Side-chain replacements in a nanobody modelled against a SnoaL-like domain

The target is a SnoaL-like domain-containing protein from Actinomycetes.

Target sequence: MPGYVPTADDVASVLAWFDTYDALAAARDYEAMADVAVFPLNEVTDDGKGNASATQTDRAAYVAQMAQVMGGADDVKLETTRTPHFLSDSLVFVISDGTMTYQGETTPIRYGDLLLKTGGEWKFQTMVQGGWG

Starting nanobody, numbered sequentially rather than by an antibody scheme: QVQLVESGGGSAQPGGSLRLSCAVSGSTFNLYRMGWFRQAPGKQRELVARINAGTGKINYADSVKGRFTISRDNGWNTVYLQSNSLKPEDSAVYYCNVVKVYFGVKVAYDYWGQGTQVTVSS

No binding measurements enter this account; every structure and every effect is a computed prediction.

Mutant 1 combines Y32R, V105Y and Y109P, which are predicted to weaken binding to the target greatly. In the starting binder, Y32 in CDR1 rests on target M100 and Y102, while in CDR3 V105 meets target A25, M66 and M70, and Y109 covers target Q68, V69, G72 and A73. The mutant cannot be placed reliably on the target, so its contacts offer no explanation. The starting design remains the running best.

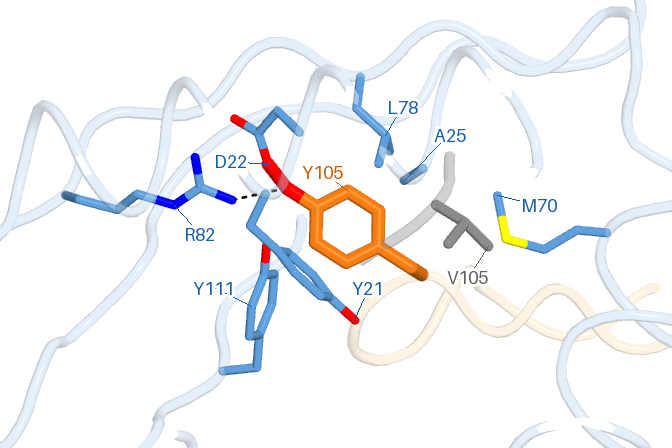
V105Y is shown near target Y21, D22, A25 and M70, with the old side chain gray, the new one orange and target residues blue. Here and below, any dashes link polar atoms that lie close in one sampled model; the text counts only contacts that most of the models share.

In mutant 2, R33L and A108H render the binder far less potent at binding in the model. Binder position 33 trades a hydrogen bond to target Q103 for packing on target Y102. H108 reaches target V76 but lacks the backbone hydrogen bond of A108 to target D74. Backbone bonds from binder A53 to target G133 and binder K106 to target V76 also disappear, suggesting that the loops sit less well. Neither replacement is kept.

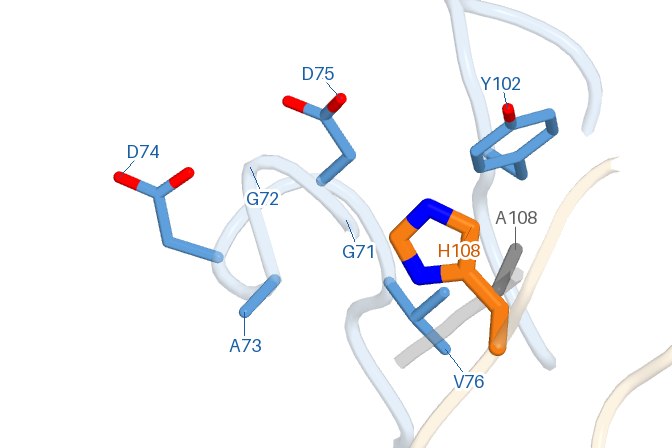
A108H is shown with target A73, D74, V76 and Y102.

Consider mutant 3, with Y102F and G104R, which improves predicted binding. Binder F102 keeps the tyrosine's contacts with target Q65, M66 and V69. Whereas G104 only grazes the target, R104 lies against target Y111, F124 and M127, forms a salt bridge with D113, and hydrogen-bonds to Q129 and the backbone of G112 and V128. A long side chain with a polar tip plausibly suits this mix of nonpolar surface and acceptors, although its effect is not isolated. This mutant becomes the running best.

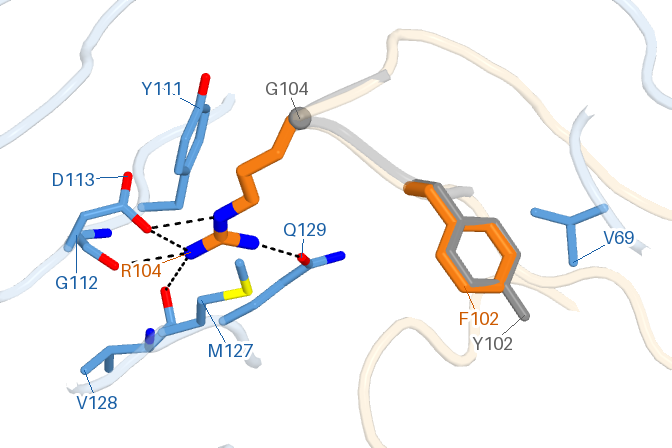
G104R and Y102F are shown with target V69, Y111, D113, M127 and Q129.

Mutant 4 carries R104W and V107F, which sharply weaken computed binding. W104 still contacts target Y111, F124 and M127 and hydrogen-bonds to D113, but gives up the salt bridge and the arginine's other hydrogen bonds. F107 extends the valine's contact with target A73 to V69, M70 and D75. The added packing apparently does not offset the lost polar contacts or the extra bulk, and the running best stands.

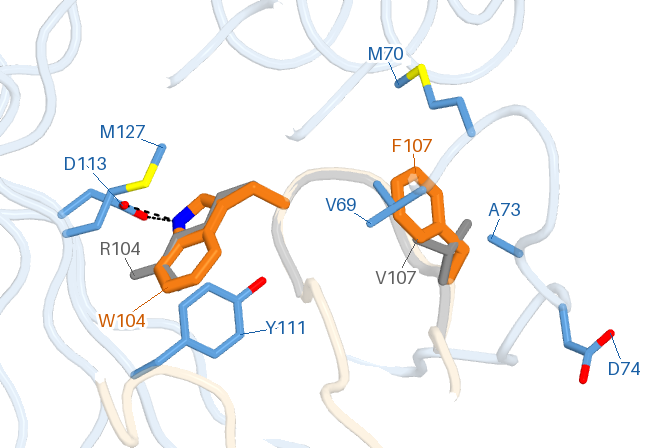
R104W and V107F are shown with target V69, M70, Y111, D113 and M127.

In mutant 5, R33F and G54I are predicted to render the binder more potent at binding. F33 settles on target Y102, and the hydrogen bond to target Q103 passes from binder R33 to binder R50. In CDR2, I54 packs against target T107, where glycine had no side chain to offer, and binder N52 gains hydrogen bonds to target E105 and T107. A closer fit along this stretch may explain the gain. Both replacements are carried forward.

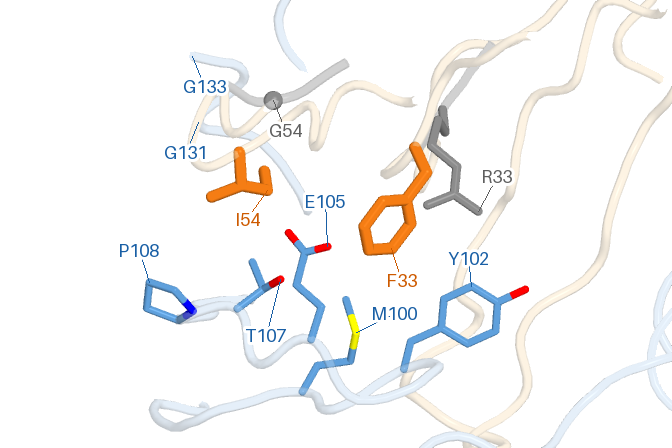
G54I and R33F are shown with target Y102, E105, T107 and P108.

Mutant 6 introduces T28V and Y109F, which tend to leave modelled binding alone. V28 touches target W132 as threonine did, and F109 holds target Q68 and V69 while releasing G72 and A73. The tyrosine hydroxyl seems dispensable in this setting, but the pair is not adopted.

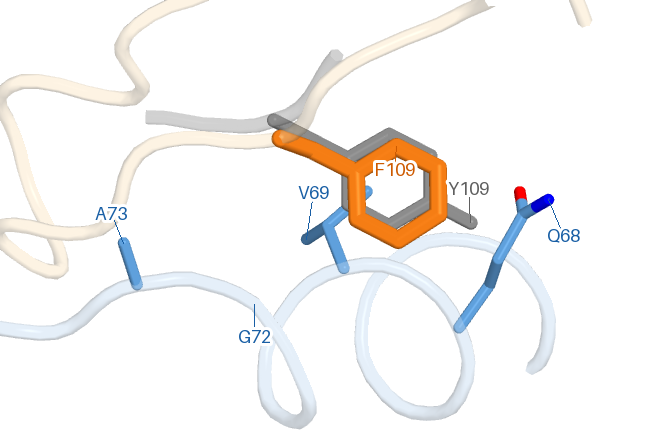
Y109F is shown with target Q68, V69, G72 and A73.

F29D and D110Y, in mutant 7, weaken predicted binding. Binder F29 spans target E43, V44, M127, V128 and Q129, whereas D29 touches target T45 and brings a negative charge close to E43. Y110 removes a similar repulsion with target D74 and hydrogen-bonds to target Y102 and Q103. The cost at position 29 may outweigh that relief, and the running best is unchanged.

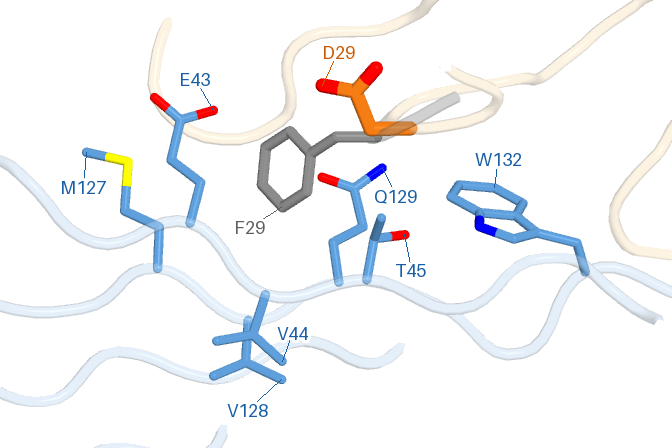
F29D is shown with target E43, V44, T45 and M127.

In mutant 8, F29S and K106G render the binder neither clearly more nor less potent in predicted binding. S29 makes no lasting target contact, and G106 loses the lysine's salt bridge with target D22 while keeping the backbone hydrogen bond to target V76. The contacts do not explain why these losses cost so little. The running best is retained.

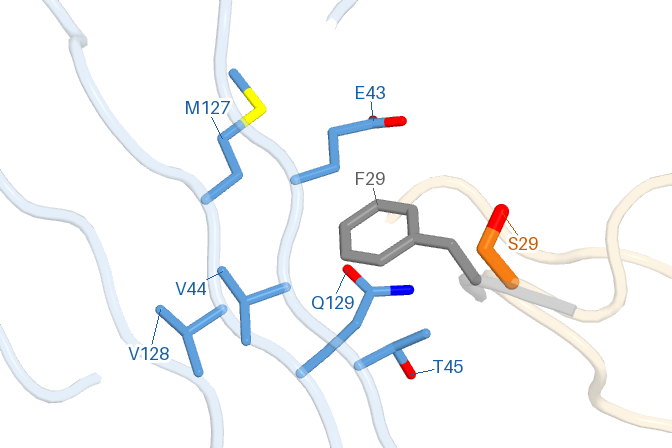
F29S is shown with target E43, V44, M127 and Q129.

Consider mutant 9, with F29M, R104W and Y109L, which worsens computed binding. M29 reaches only target T45, and L109 contacts target V69 and G72 but no longer Q68 or A73. W104 lies on target M127 and Q129 without the arginine's salt bridge or hydrogen bonds. Each position gives something up, so the loss cannot be assigned to one, and none of the replacements is kept.

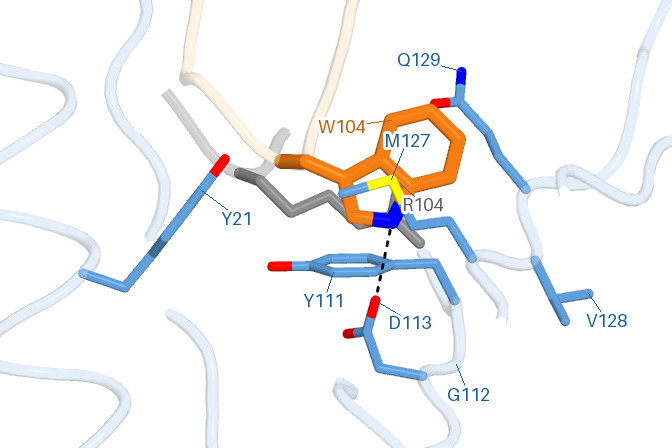
R104W is shown with target Y111, D113, M127 and Q129.

Mutant 10 pairs F29K with K106I and is expected to weaken binding greatly. K29 leaves the phenylalanine's site on the target strands and touches target G133. I106 packs against target V76 and L78 but has neither the salt bridge to D22 nor the backbone bond to V76. Since serine and glycine were tolerated here, the new charge or branching may matter more than the side chains removed. The mutant is set aside.

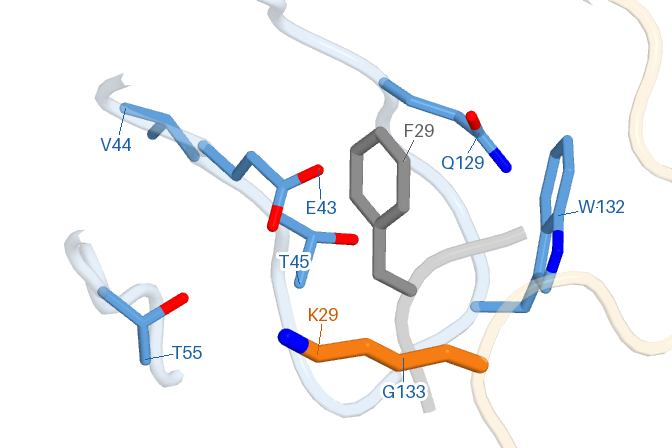
F29K is shown with target E43, V44, W132 and G133.

In mutant 11, T28L, Y32L and F103L render the binder more potent at binding, as modelled. L28 adds target D47 to the existing contact with W132. L32 gives up a hydrogen bond to target Q129 but spreads from target M100 onto Y102 and T107. L103 keeps target L78, M100 and Y111 while releasing I109 and Q129. The leucines may fit these largely nonpolar surfaces better, though their shares are unresolved. All three enter the running best.

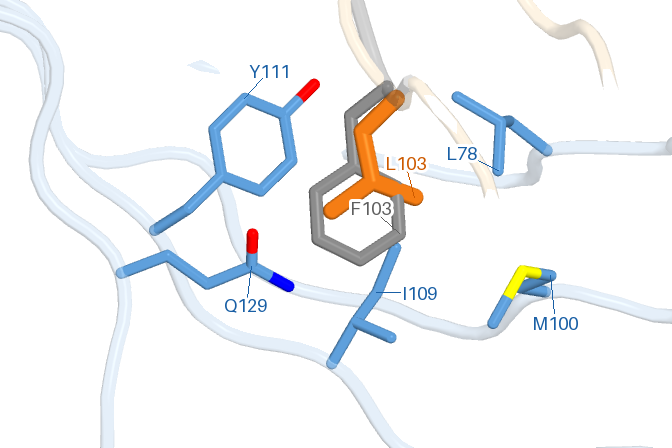
F103L is shown with target L78, M100, I109 and Y111.

F29W, I54N and K106L, in mutant 12, strongly weaken predicted binding. W29 stays on target E43, V44, T45 and Q129 but loses M127 and V128. N54 keeps target T107 but not W132, and L106 keeps target L78 without the salt bridge to D22. Binder L28 also parts from target D47 and W132, perhaps because the larger ring beside it shifts CDR1. The running best stands.

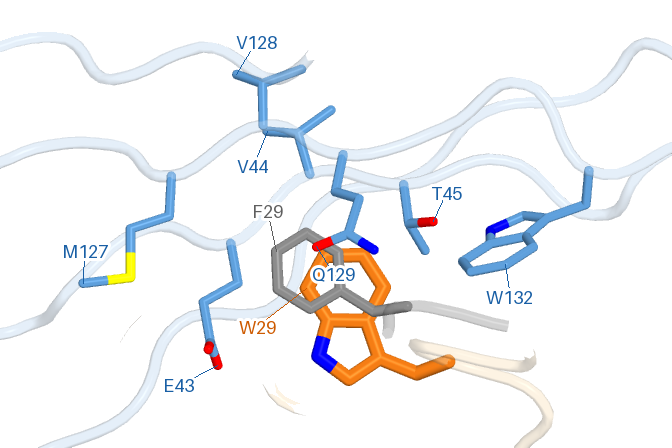
F29W is shown with target E43, T45, M127, V128 and W132.

Consider mutant 13, with L28M and T55A, which worsens modelled binding. M28 reproduces the leucine's contacts with target D47 and W132, whereas A55 loses the threonine's packing on target P108 and only brushes T107. Binder L32 also separates from target Y102 and T107. Looser packing along this strand is a possible cause, and neither replacement is retained.

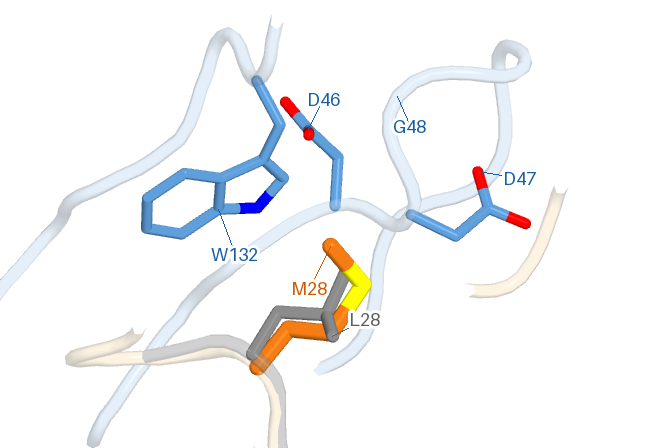
L28M is shown with target D46, D47, G48 and W132.

In mutant 14, F33E, K57H and A108Y are predicted to render the binder less potent at binding. Position 33 exchanges packing on target E105 for packing and a hydrogen bond with target Y102, while position 57 remains peripheral. Y108 adds contacts with target D74 and V76, and its backbone bond moves from target A73 to D74. These local gains do not explain the decline, though binder L28 loses target D47 and binder L32 loses target M100. The mutant is dropped.

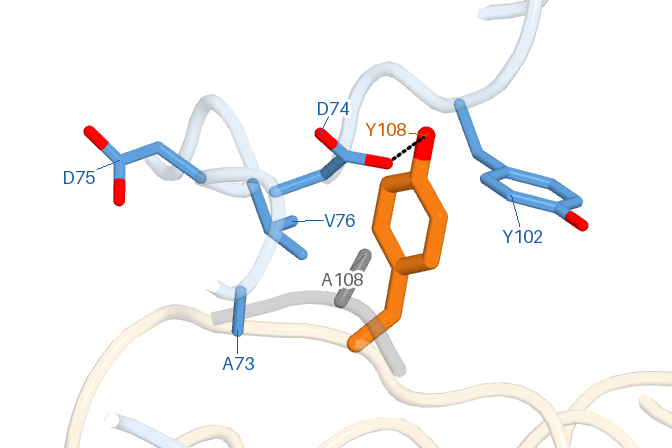
A108Y is shown with target A73, D74, V76 and Y102.

Mutant 15 combines R50K and Y109D, which weaken computed binding. K50 preserves the salt bridge with target E105 but not the hydrogen bond to target Q103. D109 touches target A73 in place of the tyrosine's packing on Q68 and V69 and hydrogen bond to Q68. A short carboxylate probably covers this helix poorly, although either replacement could contribute. The running best is unchanged.

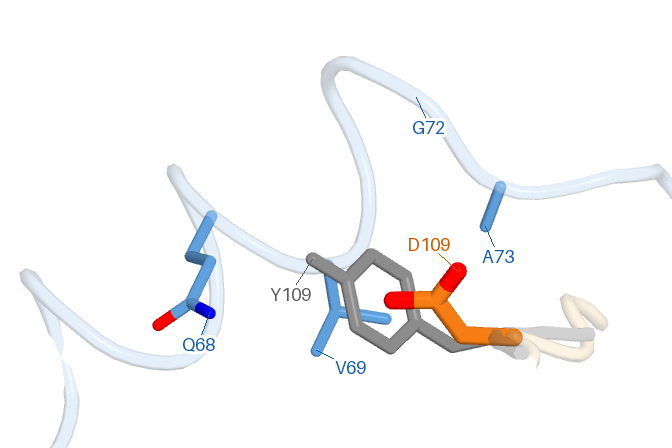
Y109D is shown with target Q68, V69, G72 and A73.

N52L, K106Y and Y109R, in mutant 16, are expected to weaken binding severely. L52 touches target T107 but cannot make the asparagine's hydrogen bonds to E105 and T107. Y106 replaces the salt bridge with hydrogen bonds to target D22 and R82 and broader packing. R109 leaves target V69 for A73 and the backbone of Q68. The losses at binder positions 52 and 109 may dominate, or bulk at 106 may itself be costly. None is carried forward.

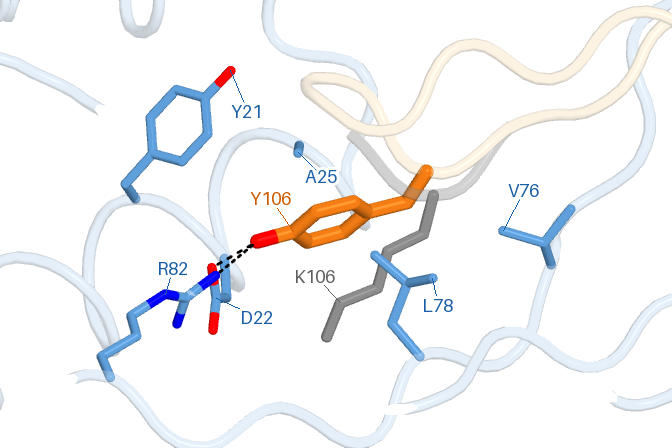
K106Y is shown with target D22, A25, V76, L78 and R82.

In mutant 17, L31T, R104Q and K106G leave the binder about equally potent in predicted binding. T31 largely loses the leucine's contact with target W132. Q104 keeps the packing on target Y111, F124 and M127 and hydrogen-bonds to D113, suggesting that a slender neutral donor can stand in for arginine. G106 gives up target D22 and L78 but forms a backbone bond with V76. The running best is retained.

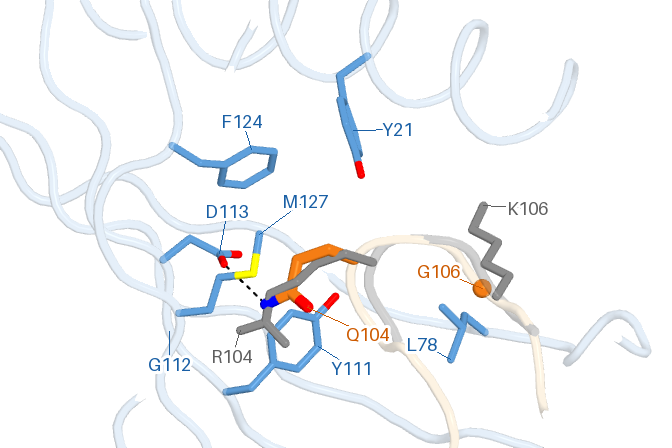
R104Q and K106G are shown with target L78, Y111, D113, F124 and M127.

The best design overall is mutant 11, which carries T28L, Y32L, R33F, G54I, Y102F, F103L and G104R and is predicted to bind far better than the start, with a confidently modelled interface.

Final sequence: QVQLVESGGGSAQPGGSLRLSCAVSGSLFNLLFMGWFRQAPGKQRELVARINAITGKINYADSVKGRFTISRDNGWNTVYLQSNSLKPEDSAVYYCNVVKVFLRVKVAYDYWGQGTQVTVSS

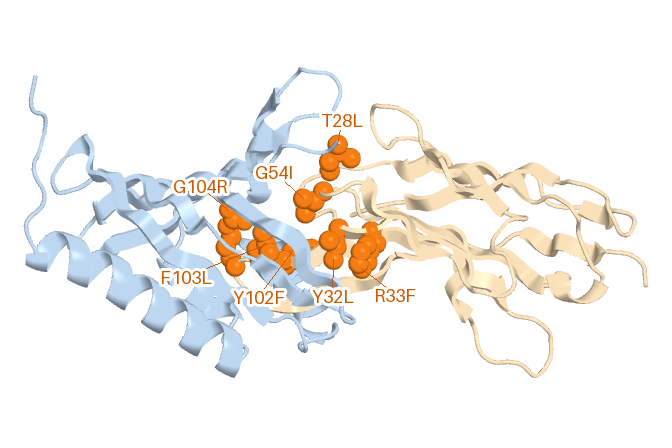
The final complex is shown with the target pale blue, the binder pale orange and the side chains that differ from the start as orange spheres.

The predictions favor a CDR3 that pairs a polar anchor with nonpolar packing. Binder position 104 suits a long, flexible hydrogen-bond donor that passes target Y111, F124 and M127 to reach D113, with arginine retained and glutamine tolerated in one combination. Around it, binder L103 meets target L78, M100 and Y111, aromatic rings at binder 102 and 109 cover the target helix around V69, and small residues at 105, 107 and 108 accompany backbone pairing with the target loop near A73.

In CDR1 and CDR2, the models favor nonpolar side chains at binder 28, 32, 33 and 54, facing target W132 and the stretch from M100 to T107, with binder T55 on target P108. Binder R50 and N52 supply polar partners for target Q103, E105 and T107. Phenylalanine at binder 29 and lysine at 106 fit well but appear dispensable, given the tolerated serine and glycine pair.

The predictions disfavor designs with tryptophan at binder 104, a charged residue, methionine or tryptophan at 29, a bulky uncharged residue at 106, or a nonaromatic residue at 109. Because every mutant combines replacements, these preferences at single positions remain inferences.